The target is a PhoU domain-containing protein from Staphylococcus aureus, or possibly one domain of it: TRLKTMGKLAMLMLKDLDQAFKKKDTVLIRELIERDEDIDDLYSHIINATYLIDNDPFVAAQAHLAARHLERIGDHNINIAESVYFYLTGTHYEQ

The starting design is a 75-residue minibinder: MSEEELYNKIIANLADMLGKTPEEAEKIAKRLGANSAEELPRKAIKFGMIMLEKGFPGSENIDEVIEELKKREAQ

This is the structural model for those sequences.
């Protein structure tokens, strides 16, 4: 399902971010922050599609809650990544 | 940014994610063995990964997440 796809993308990003922190690879950290911006757009599309497709209110509420949880964890990780990037480089990440 | 500022910023982030005070979040970090800005970022990332795998938001599962993280690190 789309929610499983979101979860898989989040896990892959977290694994890459863990390695980037281990190696203090600031280039990879920056790339991962940029990649998450694309994933955030995907979260919005999936949430909207879930509302349009699921006619069962219980299923729709569960899917929405799961998507909100994934978004929160993603935001947490990006905030950490930006903080570590600034610590290592002295440069605040800006797009 | 100093090492202490990084540590405290990540603690504040963890507190917000879990609905806890920074004091409570720091106790969680210490239980994870994360006592410095060098250790905390990776521990916080791994904590989030386990929360995602378990599908359980909120504070009632924190002990379970901590124990799972410790189990994985022993392997």

The site is a mostly helical surface of the target. The binder's first helix lies along target His76, Ile80, Ser83, Val84 and Tyr87. Its third helix covers a nonpolar stretch that includes target Met11, Leu14, Leu17, Phe21, Leu70 and Ile73, with charged Asp18 and Lys24 nearby. All structures and effects on binding described here are computed, not measured.

## Positions 3, 6 and 42

What does E3D+L6F+R42I do to the starting design? Predicted binding is weaker. In the first helix, Asp3 adds a hydrogen bond to target Tyr87, and Phe6 touches the same residues as Leu6. In the third, Arg42 formed a salt bridge with target Asp18 and lay against Phe21 and Lys22. Ile42 keeps Phe21 but offers only hydrocarbon to the Asp18 carboxylate. The lost charge pair is a plausible cost, though the substitutions are not separated here.

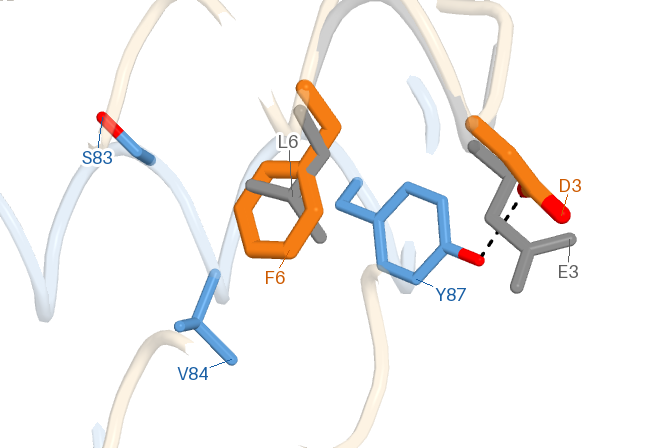
L6F and E3D are shown near target Ser83, Val84 and Tyr87, with old side chains gray, new ones orange and target residues blue. Each close-up shows one of several predicted models, with close polar atoms joined by dashes; the text goes by what most predictions agree on, which may be fewer bonds.

## Position 45

How does I45Q fare in the third helix? It is computed to be unfavorable. Binder Ile45 contacts target Leu14, Leu17, Phe21, Asn77 and Ile80. Gln45 hydrogen-bonds to the Leu14 backbone and keeps Leu17 and Phe21, but loses the rest of that packing. A polar amide probably suits this greasy patch poorly, even with a hydrogen-bond partner.

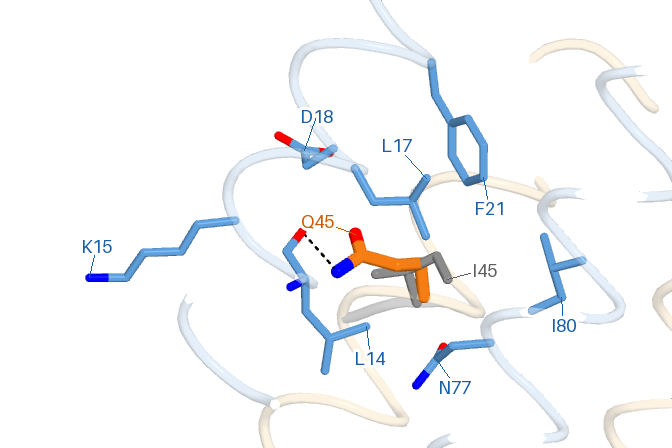
I45Q is shown among target Leu14, Leu17, Phe21, Asn77 and Ile80.

## Positions 1, 13 and 46

What happens with M1L+N13H+K46E? Predicted binding is far weaker, and the binder can no longer be placed reliably on the target. Beforehand, Met1 rested on target Phe86 and Tyr87, Asn13 hydrogen-bonded to His76, and Lys46 grazed Asp18. Glu46 might repel that aspartate, and His13 might crowd its neighbors, but without a trustworthy structure the cause remains open.

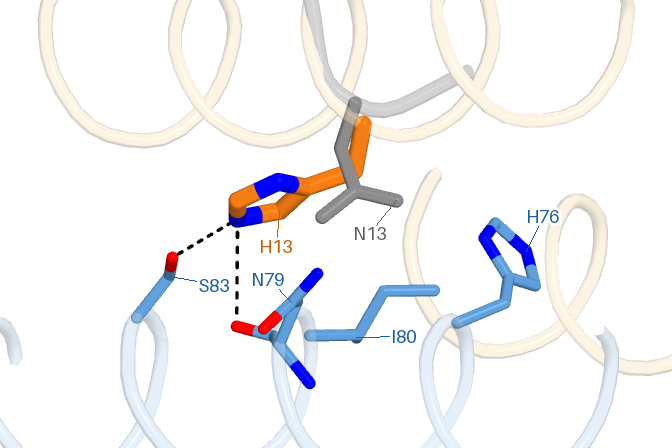
N13H is shown with target His76, Asn79, Ile80 and Ser83.

## Positions 6, 38 and 44

What is the effect of L6M+E38R+A44I? The combination is computed to be strongly unfavorable. Met6 keeps the partners of Leu6, and Ile44 presses on target Ile80, which Ala44 only brushed. In a binder loop, Arg38 gives up the salt bridge between Glu38 and target Lys24 and merely skims Tyr87. A positive charge near a lysine could hurt, although any of the three substitutions may contribute.

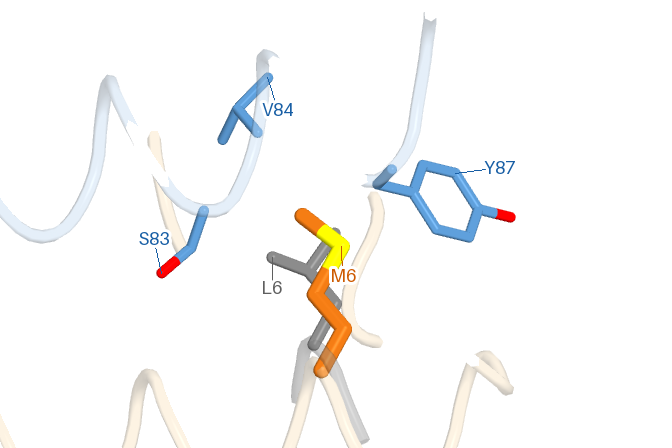
L6M is shown beside target Ser83, Val84 and Tyr87.

## Position 57

Does P57S, in the loop after the third helix, make a difference? Predicted binding is about the same. Pro57 has no lasting contact with the target, whereas Ser57 touches His69. That peripheral contact seems to add little, and the starting design remains the best design so far.

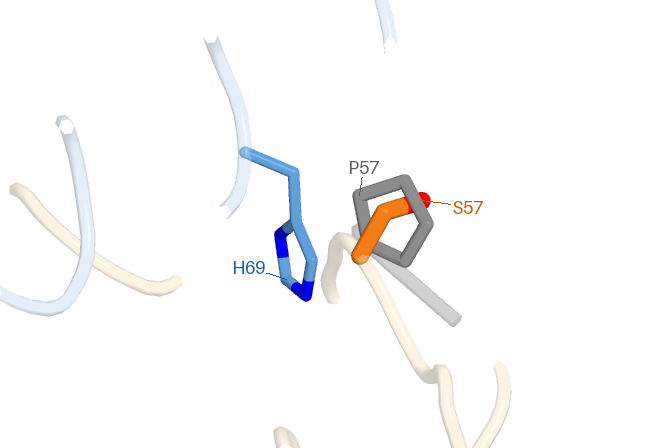
P57S is shown next to target His69.

## Phenylalanine at position 6

What does L6F do alone? It is computed to be roughly neutral. Like Leu6, Phe6 sits against target Ser83, Val84 and Tyr87, so this spot appears to have room for a ring without rewarding it. The weaker prediction for E3D+L6F+R42I therefore probably involves the other substitutions.

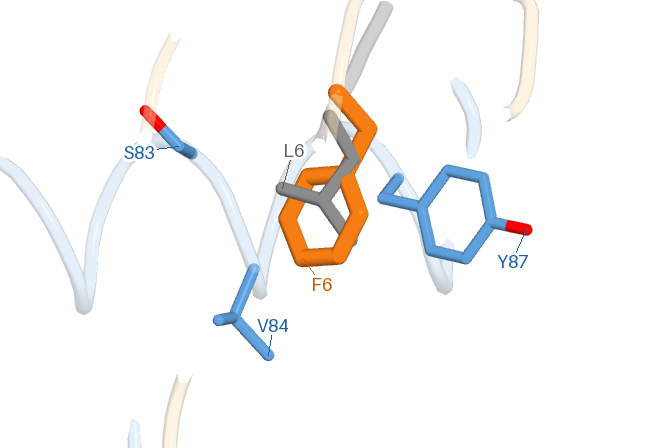
L6F is shown against target Ser83, Val84 and Tyr87.

## Methionine at position 6

And L6M alone? Predicted binding is weaker. Met6 still meets target Ser83, Val84 and Tyr87, so its contacts do not explain the result. Methionine is more flexible than leucine or phenylalanine and may cost more to hold in place. The drop is smaller than with L6M+E38R+A44I, suggesting that the other substitutions added to that loss.

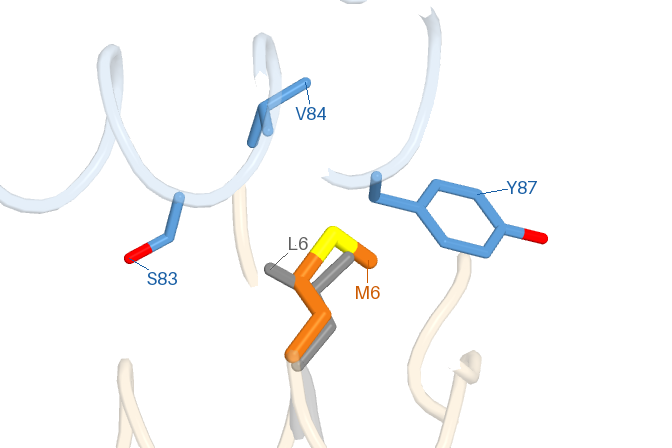
L6M is shown with target Ser83, Val84 and Tyr87.

## Position 41

How does P41Y fare early in the third helix? Predicted binding hardly changes. Binder Pro41 nestles against target Phe21 and Val84, and Tyr41 does likewise. Both offer a ring to these nonpolar side chains, and the extra bulk of tyrosine finds no new partner.

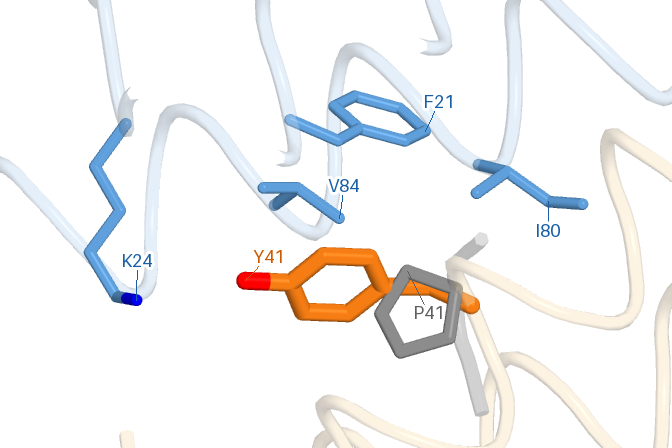
P41Y is shown near target Phe21, Lys24, Ile80 and Val84.

## Position 3

What follows from the charge reversal E3K? It is computed to make little difference. Binder Glu3 and Lys3 both lie against target Tyr87, probably through their methylene groups, which would make the charge at the tip unimportant. The salt bridge from binder Glu38 to target Lys24 also disappears in this model, without an evident penalty.

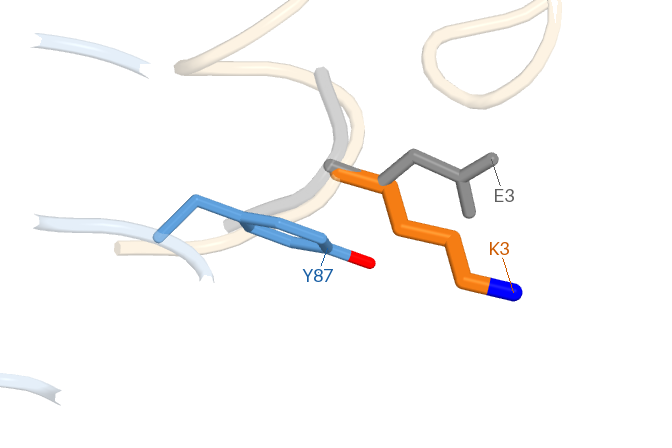
E3K is shown beside target Tyr87.

## Position 52

What does L52I do farther along the third helix? Predicted binding is stronger, and this becomes the best design so far. Ile52 touches target Met11, Leu70 and Ile73, just as Leu52 did. Branching closer to the backbone may fit this nonpolar patch more snugly, though the contacts alone do not show why. Binder Ile45 also trades target Ile80 for Asp18, but that shift occurs in neutral designs too.

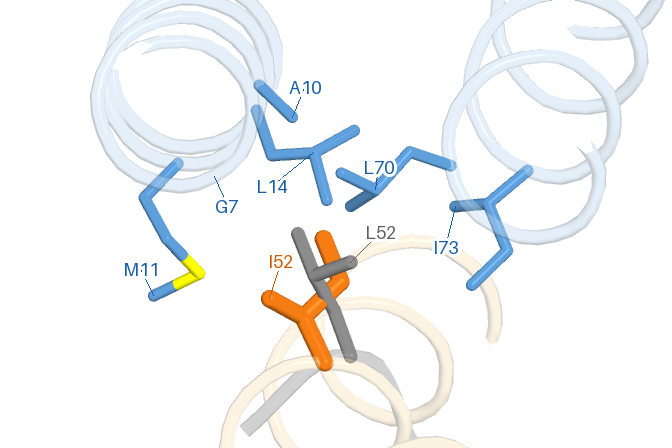
L52I is shown among target Ala10, Met11, Leu14, Leu70 and Ile73.

## Position 38

With Ile52 carried forward, how does E38F fare? The substitution is computed to be unfavorable. Phe38 lies against target Lys24 and Tyr87 but cannot form the salt bridge that Glu38 made with Lys24. A carboxylate seems to suit this loop position better than a ring. Since E3K lost the same bridge harmlessly, however, the bridge may not be the whole explanation.

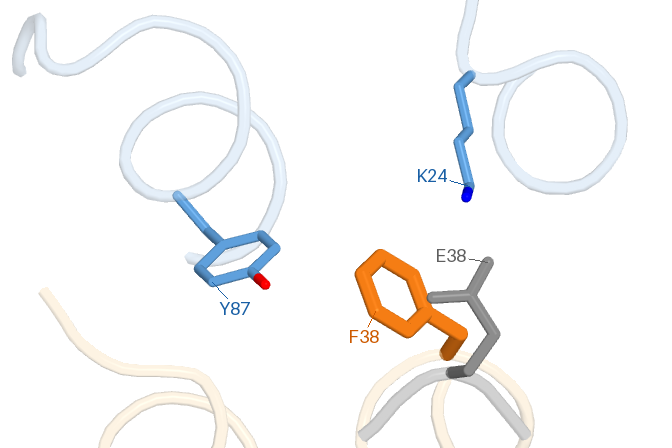
E38F is shown with target Lys24 and Tyr87.

## Positions 41, 42 and 48

What comes of P41F+R42S+G48V, all in the third helix? Predicted binding is much weaker. Phe41 keeps target Phe21 but exchanges Val84 for Leu17 and Ile80. Ser42 replaces the salt bridge to Asp18 with a hydrogen bond and leaves Phe21 and Lys22. Val48 presses on Leu14 and Ile73, which Gly48 scarcely reached. Meanwhile binder Ile45 loses Phe21 and Asn77, so added bulk may be unseating the helix, but no single substitution can be blamed.

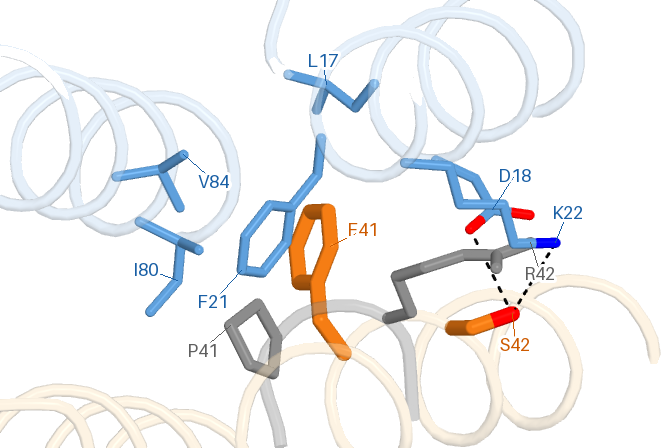
P41F and R42S are shown near target Leu17, Asp18, Phe21, Lys22, Ile80 and Val84.

## Position 53

Does E53K matter? Predicted binding stays about level. Binder Glu53 and Lys53 each rest on target Met11, and neither forms a salt bridge. As at position 3, the contact probably relies on the side chain's hydrocarbon stem, whatever its charge.

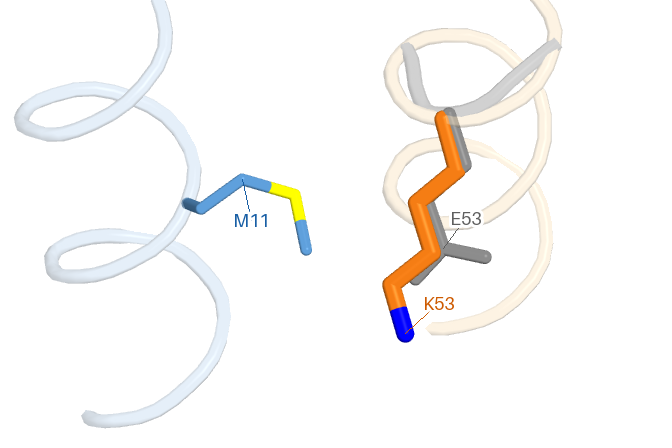
E53K is shown next to target Met11.

## Position 48

What is the effect of G48S? It is computed to be favorable, giving a new best design so far. Binder Gly48 has no side chain and only skims target Leu14 and Ile73. Ser48 hydrogen-bonds to Asn77, a polar residue amid nonpolar ones. A small hydroxyl probably satisfies that amide without crowding the interface, and serine may also steady the helix better than glycine.

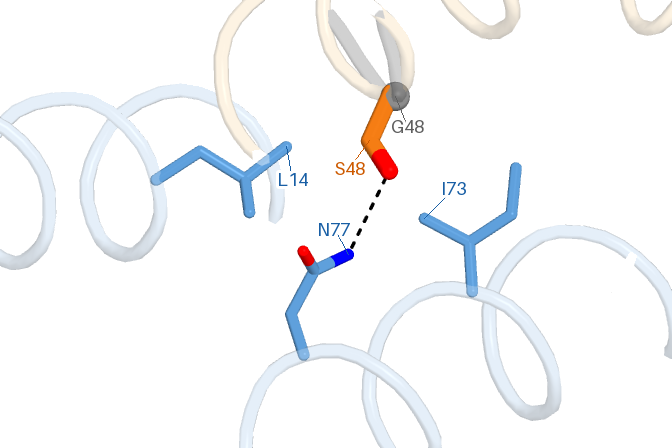
G48S is shown with target Leu14, Ile73 and Asn77.

## Positions 7, 45 and 56

With Ile52 and Ser48 in place, what does Y7R+I45V+F56L do? Predicted binding is essentially unchanged. Neither Tyr7 nor Arg7 engages the target steadily. Val45 keeps target Leu14, Leu17, Asp18 and Phe21 but falls short of Asn77. In the loop, Leu56 loses the hold that Phe56 had on Ala66, His69, Leu70 and Ile73. These losses may be cheap, or offset by new contacts from binder Lys9 to target Ser83 and from Glu38 to Tyr87.

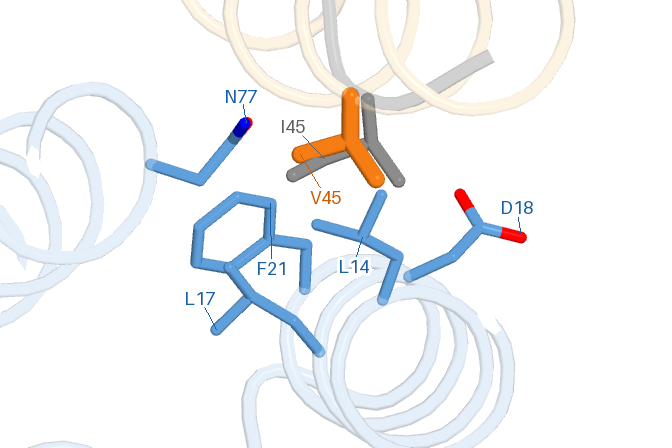
I45V is shown among target Leu14, Leu17, Asp18, Phe21 and Asn77.

## Position 10

How does I10Y fare in the first helix? Predicted binding weakens. Binder Ile10 sits on target Ile80, and Tyr10 spreads farther, onto Ser83 and Val84. However, binder Met1 and Glu3 both lose contact with target Tyr87. The large ring may pry the start of the helix away, costing more than its own contacts return.

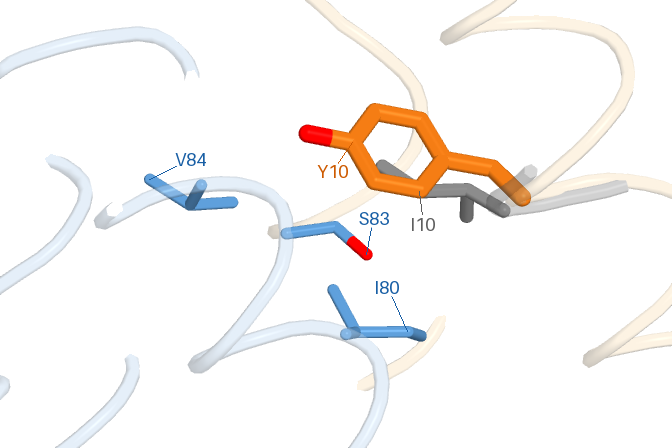
I10Y is shown against target Ile80, Ser83 and Val84.

## Positions 10, 13 and 57

What does I10V+N13E+P57S do? The combination is computed to be favorable and becomes the best design so far. The smaller Val10 retains target Ile80. Asn13, by now only grazing His76, Asn79 and Ile80, gives way to Glu13, which hydrogen-bonds to His76 and Asn79 and lies against Ile80. Ser57 again touches His69. P57S was neutral alone on the starting design, so the first-helix pair is the likelier source of the gain. Glutamate's longer reach is a plausible reason, but neither substitution was tested separately.

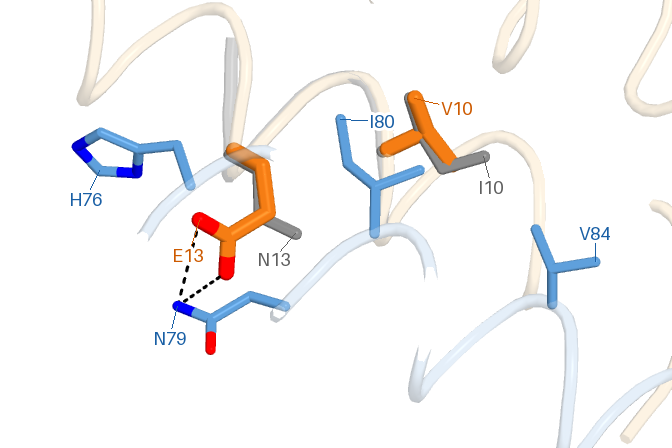
N13E and I10V are shown near target His76, Asn79, Ile80 and Val84.

## The best design overall

The best design carries I10V+N13E+G48S+L52I+P57S. Its predicted binding is far stronger than that of the starting design, and its interface is modelled with confidence.

Its sequence is: MSEEELYNKVIAELADMLGKTPEEAEKIAKRLGANSAEELPRKAIKFSMIMIEKGFSGSENIDEVIEELKKREAQ

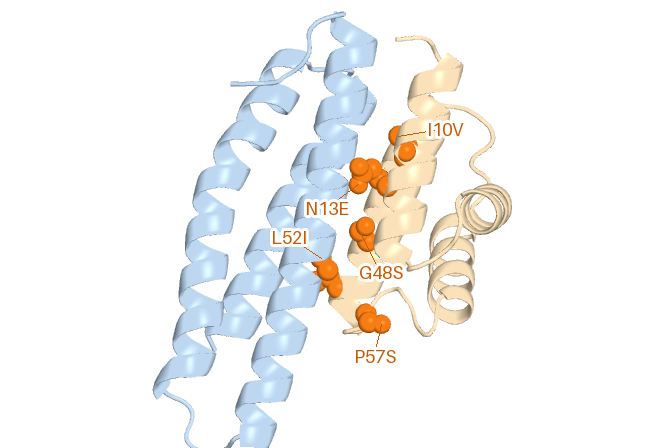
The final complex is shown with the target pale blue, the binder pale orange and the side chains that differ from the start as orange spheres.

## What the target wants

The predictions favor a well-fitted nonpolar core on the binder's third helix. Position 45 suits isoleucine against target Leu14, Leu17 and Phe21, with valine tolerated in one combination. Position 52 prefers isoleucine to leucine against Met11, Leu70 and Ile73. Pro41 and Met49 complete this surface, though they were never shown to be optimal. On the first helix, the predictions favor leucine or phenylalanine at position 6, facing target Val84 and Tyr87, and a compact branched side chain at position 10, over Ile80.

Polar groups are favored where the target offers a partner: Ser48 for target Asn77, and probably Glu13 for His76 and Asn79. Glu38 opposite Lys24 and Arg42 opposite Asp18 look worth keeping, although Arg42 was only changed in combinations. Positions 3 and 53 accept either charge.

The predictions disfavor glutamine at 45, methionine at 6, tyrosine at 10 and phenylalanine at 38. Those at 10 and 38 touch more target residues than the side chains they replace, so shape and matching chemistry appear to matter more here than extra contact.